User: Which surface does this minibinder cover on its target, a TriTu family immunity protein from Bacillales?

Target: MLTLLKEWLSQNEKKLEGLGIKLDDLTYSVEGSPDPSLSVDHVSDSSMGRITVWSSKKIDIEVIDFNTGDTKLYEQKEITDDFPNFDLLLENYVKNMQ

Starting binder: MRKILRREIEEKIEEIERLIKSNRLSFEFKALIKRLLVIAEDEDPDDEDIKEIESLLKKVKEEANDGQEEIVELAEELLELVKEKVKQ

Computed backbone of the complex, before any changes:
């Protein structure tokens, strides 16, 4: 799950930058975590975003309006597929980060 | 003097940014801090900028956990530097 998200980020980096969405930070959970996670932060002129995935196939998606601090998007989901379509899972994330 | 104060502000911002990177912050807390830093980077701040930073800092203090006291202290120091810049 974590590697799949990282691969998606690498493949989409230029697309996201073309939309004004820049990578800010990438953080793995501590070594030895019972449920390892990867968190990815993005920034744009309008927003801050965070995607977190867990090895247990959970995903959290958050977007905050950078200028007001208001929440634009907040999703907590379970991923049912071993090979999810992140283009679909993150469609609303990318839309709200613009 | 103005050049020295600008450098002090820049150095304080860089110090806070290093702490943001080395610590896993809640998303909301990180957003408050980053917004505060953007306002503090303003080359020509005014009294409204000070009021906005003060408002953000109040929220930062309310949201801070144990172990985040250093970020709060640095943000308070940054506010005082911006106040000095406005006086000039």

Advisor: It covers several strands and an adjoining loop. The target offers acidic D24, D25 and D41, nonpolar M48 and I64 near R50 and E62, and loop residues F66 to G69. The binder meets them with its second helix and the preceding loop. Every structure here, and every gain, loss or tie, is computed rather than measured.

User: I'm deciding whether to order R35→L. Does it bind better or worse than the start?

Advisor: Worse, by prediction. The binder's R35, on helix 2, rests against target F66 and T68 and hydrogen-bonds to the N67 backbone. Leucine's side chain cannot make that bond, though the model places this design too uncertainly to show what happens.

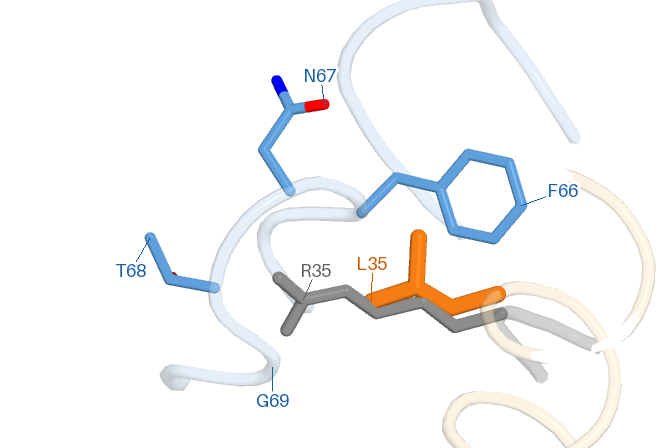
R35→L beside target F66, N67, T68 and G69, with the old side chain gray, the new one orange and target residues blue. Throughout, dashed lines are the polar contacts of just the one model drawn; only those that persist from model to model count as bonds in the text.

User: Does A31→V bind more tightly?

Advisor: Yes, far more tightly in the model, and it becomes the running best. On helix 2, alanine touches only target M48, while valine also reaches I64. Its extra methyl groups probably fill a nonpolar gap.

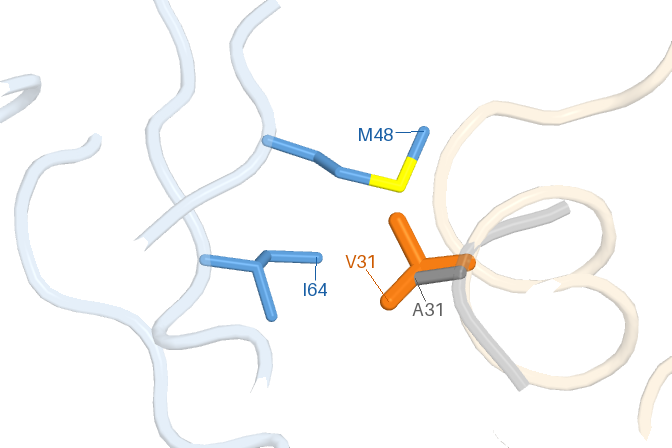
A31→V with target M48 and I64.

User: Does R35→K strengthen the hold?

Advisor: No, predicted binding weakens. In the running best, arginine hydrogen-bonds to the target backbone at F66, N67 and T68. Lysine keeps the N67 bond and F66 packing but loses T68, so positive charge alone seems insufficient.

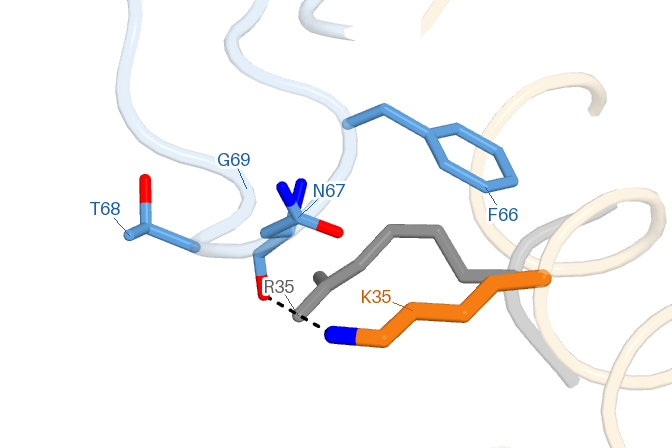
R35→K with target F66 through G69.

User: Does R35→M improve binding?

Advisor: No, it's computed to be roughly neutral, so arginine stays. Methionine gives up the hydrogen bonds but lies along target F66, T68 and G69, while binder R24 stops packing against target T27. A long, flexible side chain may make up in packing what it loses in polar bonds.

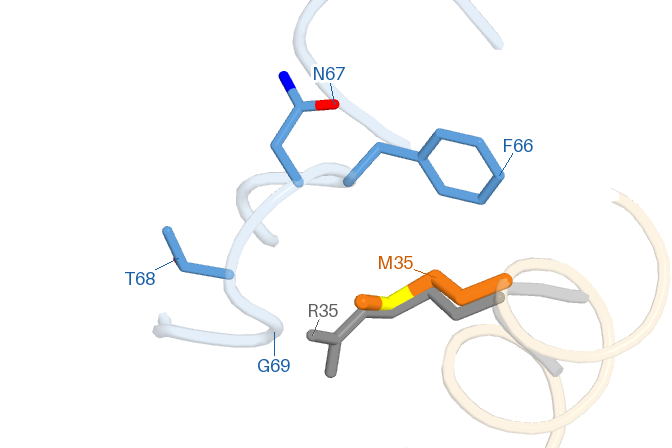
R35→M with target F66 through G69.

User: Say whether F27→Y raises binding.

Advisor: It doesn't; predicted binding falls sharply. The binder's F27, on helix 2, nestles among target M48, G49, R50, E62 and I64. The added hydroxyl may not fit there, but no reliable pose emerges to confirm that.

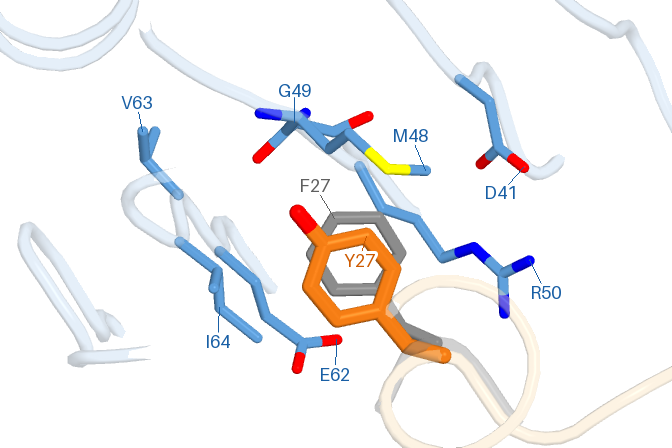
F27→Y with target D41, M48, G49, R50 and E62 through I64.

User: Would R35→G be a better or worse order than the running best?

Advisor: Much worse, the model says. Glycine only grazes target F66, losing arginine's hydrogen bonds and its T68 contact. It may also loosen the helix.

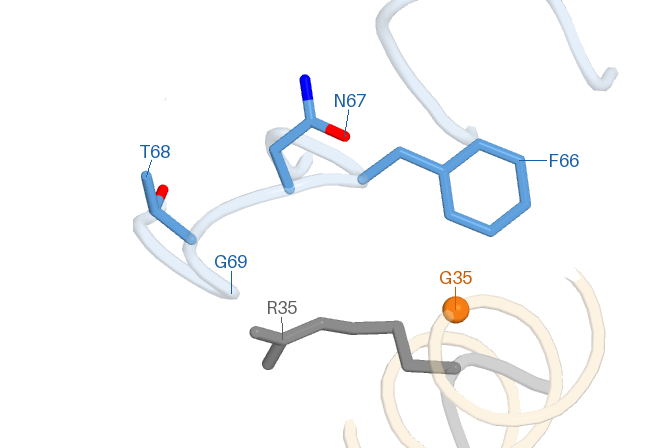
R35→G with target F66 through G69.

User: Does F27→N/K30→E/R35→N bind more tightly?

Advisor: No, predicted binding is far weaker, with no dependable pose. The binder's K30, on helix 2, forms salt bridges with target D24, D25 and D41, which should repel glutamate. But the aromatic ring and arginine disappear too, so the blame can't be divided.

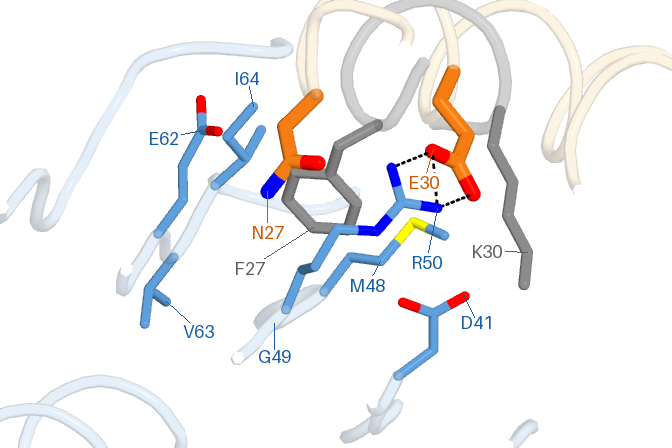
F27→N and K30→E with target D41, M48, G49, R50 and E62 through I64.

User: Does F27→N alone strengthen the hold?

Advisor: No, the modelled hold is much weaker. Asparagine still touches target R50 and I64 but loses M48, G49 and E62, and a new contact between binder E28 and target I64 doesn't compensate. Together with tyrosine, this suggests the site wants a large ring without a polar tip.

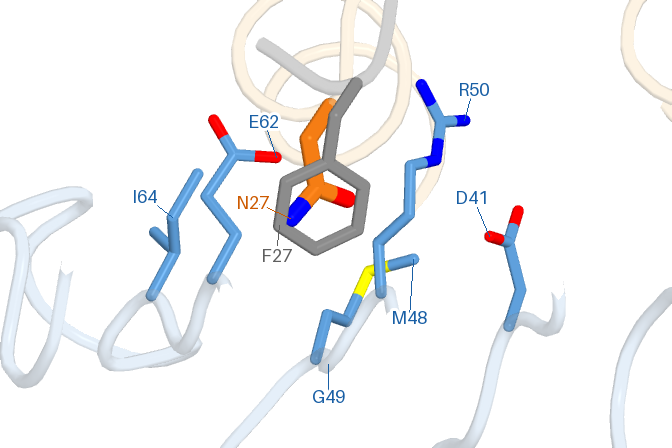
F27→N with target D41, M48, G49, R50, E62 and I64.

User: Does R35→Y improve binding?

Advisor: No, the prediction is far worse. Tyrosine lies against target F66 and N67 and bonds to the N67 backbone, but misses T68. A rigid ring may follow this loop less well than arginine or methionine does.

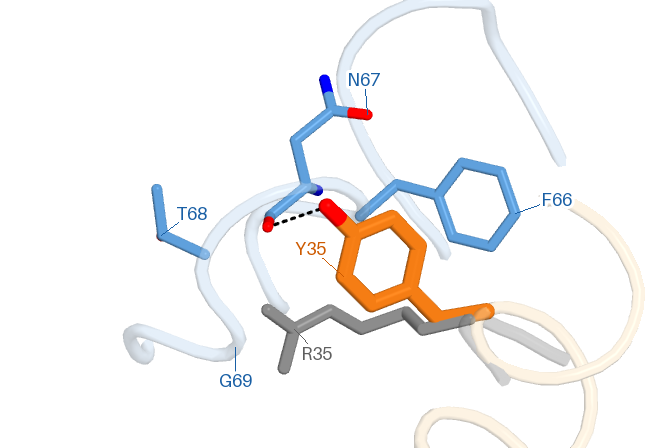
R35→Y with target F66 through G69.

User: Say whether M1→S raises binding.

Advisor: It does in the prediction, and becomes the running best. Neither residue at the binder's N-terminus makes lasting contact with the target, so the contacts don't explain the gain.

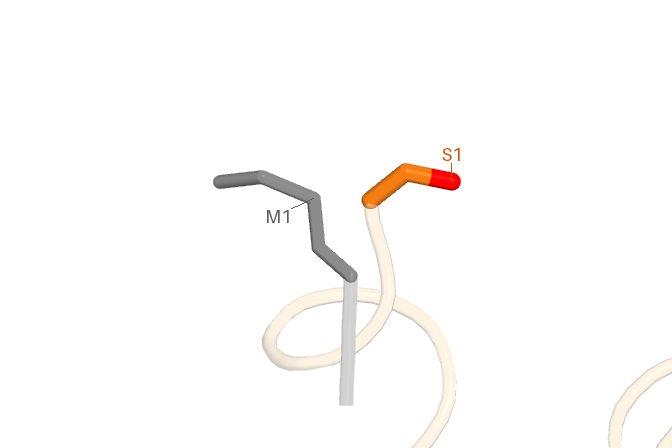
M1→S, with no target residue near enough to draw.

User: If I order L19→A/K30→A/E52→S, should I expect better or worse binding?

Advisor: Expect much worse. Alanine at binder position 30 loses the salt bridges to target D24, D25 and D41 and the packing against M48. Binder K21 also loses its bond to the target D24 backbone, and binder R24 comes near the like-charged target R50. Binder positions 19 and 52, on helices 1 and 3, have no stable target contact either way. Losing the lysine is the likeliest cause, though this design doesn't isolate it.

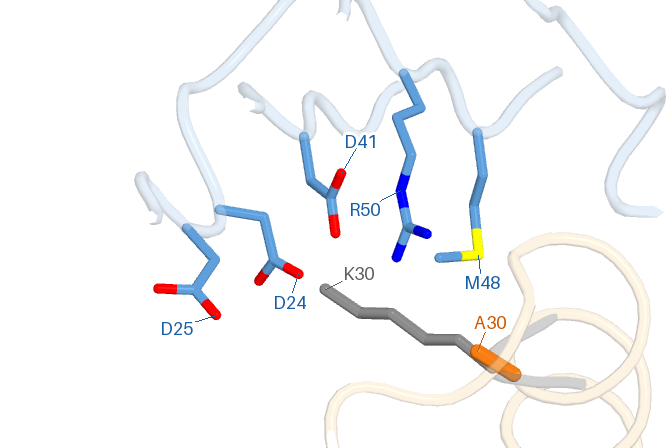
K30→A with target D24, D25, D41, M48 and R50.

User: Does S22→G/V38→L/S55→N bind more tightly?

Advisor: Yes, by prediction, and this is now the running best. Unlike serine, glycine at binder loop position 22 makes a backbone hydrogen bond to target D25. Binder K21 now packs against D25 and forms a salt bridge that binder K30 gives up, while binder R24 bonds to the target T27 backbone. On helix 2, leucine touches target F66 as valine did, and binder position 55 on helix 3 stays out of contact. Glycine's flexibility may let the loop settle, but no single edit can take the credit.

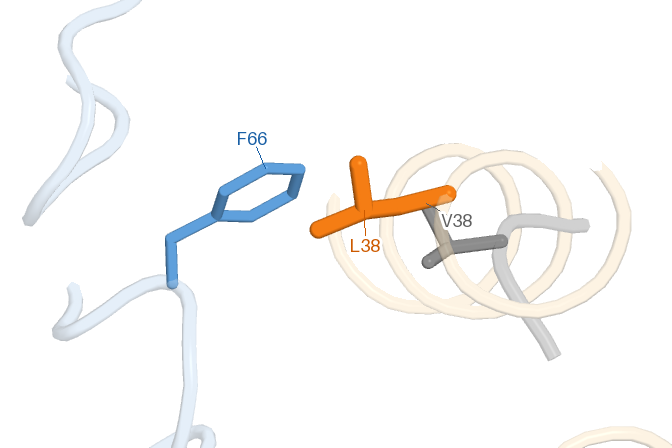
V38→L with target F66.

User: Does E28→S strengthen the hold?

Advisor: No, computed binding stays about where it was, so glutamate remains. The binder's E28, on helix 2, sits near target E62, whereas serine just brushes I64. That pairing of negative charges apparently costs little.

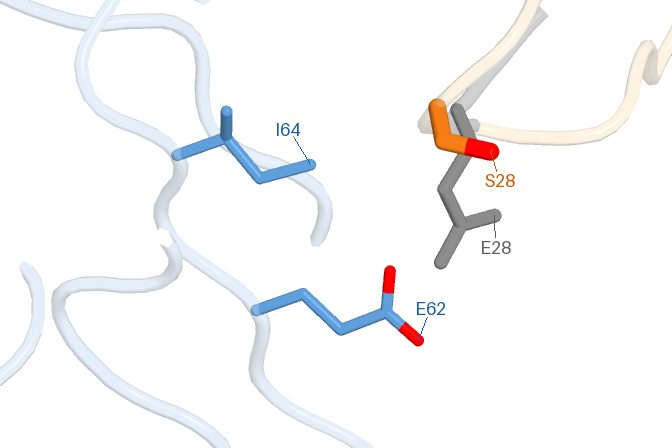
E28→S with target E62 and I64.

User: Does L5→Y/I20→A/N65→K improve binding?

Advisor: No, predicted binding is far worse. Binder positions 5, on helix 1, and 65, in a loop, make no persistent target contact, and position 20, on helix 1, only skims target D25 before and after. Yet binder K21 lets go of D25, binder K30 regains it, and binder R24 loses a hydrogen bond to target T27. The edits may disturb the packing that supports the binding loop, though which is responsible is unclear.

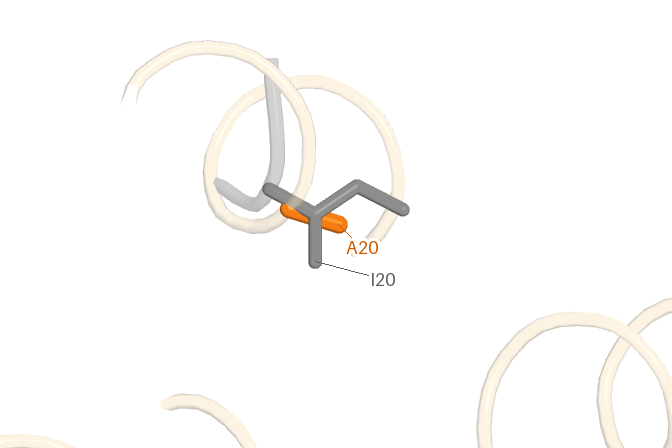
I20→A, with no target residue near enough to draw.

User: Say whether L25→I/K30→Q/R35→V raises binding.

Advisor: It doesn't; predicted binding drops steeply, leaving no trustworthy pose. The binder's loop residue L25 bonds to target R50 through its backbone, which isoleucine could still do. Glutamine lacks the charge for target D24 and D41, and valine is short for reaching along the F66 loop. Any of these edits could contribute.

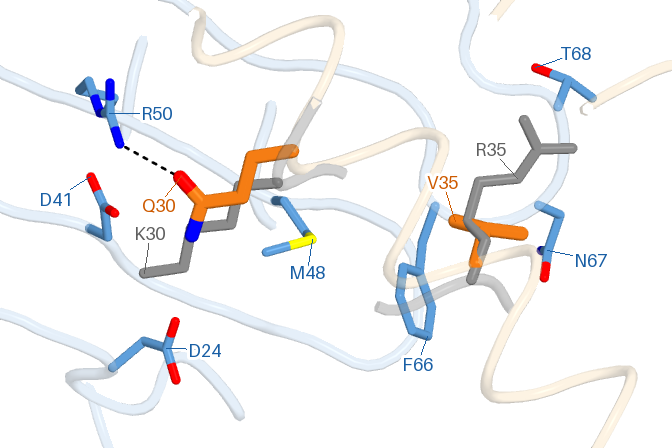
K30→Q and R35→V with target D24, D41, M48, R50 and F66 through T68.

User: And is K30→A alone a better or worse order?

Advisor: Far worse, as modelled. The salt bridges to target D24 and D41 vanish along with the M48 contact, and binder K21 and G22 lose their hold on target D25. The lysine seems both to pair with the acidic patch and to help keep the neighboring loop in place.

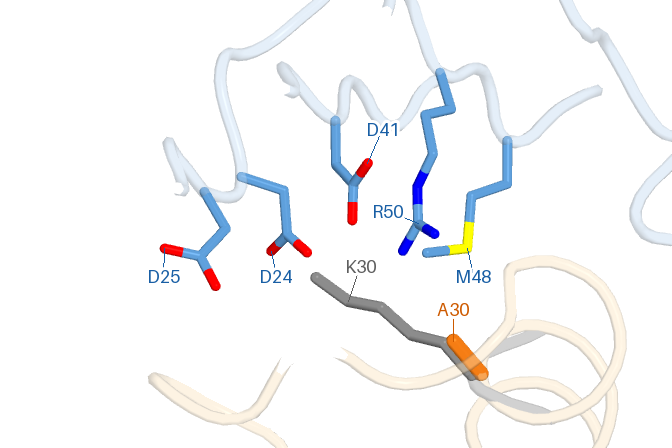
K30→A with target D24, D25, D41, M48 and R50.

User: Which design is best overall?

Advisor: The one carrying M1→S/S22→G/A31→V/V38→L/S55→N. It is predicted to bind far better than the start, with a confidently modelled interface.

Final binder: SRKILRREIEEKIEEIERLIKGNRLSFEFKVLIKRLLLIAEDEDPDDEDIKEIENLLKKVKEEANDGQEEIVELAEELLELVKEKVKQ

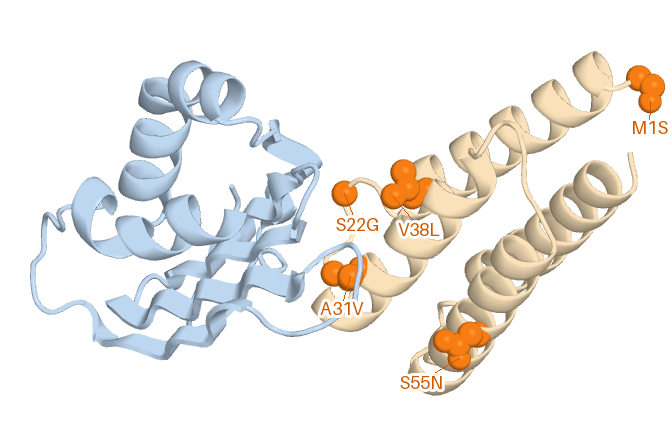
The final complex, with the target pale blue, the binder pale orange and side chains that differ from the start as orange spheres.

User: What does this target want from a binder?

Advisor: The predictions favor a nonpolar center with charged flanks. On the binder, that means F27 against target M48, G49, R50, E62 and I64, V31 spanning M48 and I64, and positively charged K30 facing D24 and D41. Binder position 35 favors a long, flexible side chain reaching target F66 and T68, with methionine about matching arginine.

The best model also has binder K34 contacting target D24, M48 and F66, and binder L38 against F66. In the binder's loop, K21 and G22 hold target D25, R24 bonds to target T27, S37 and S39, and the L25 backbone meets target R50. None of these contacts is tested by a single edit.

The predictions argue against tyrosine or asparagine at binder position 27, alanine at 30 or 31, and glycine, tyrosine, leucine or lysine at 35. They also favor caution away from the interface, where edits can still shift computed binding.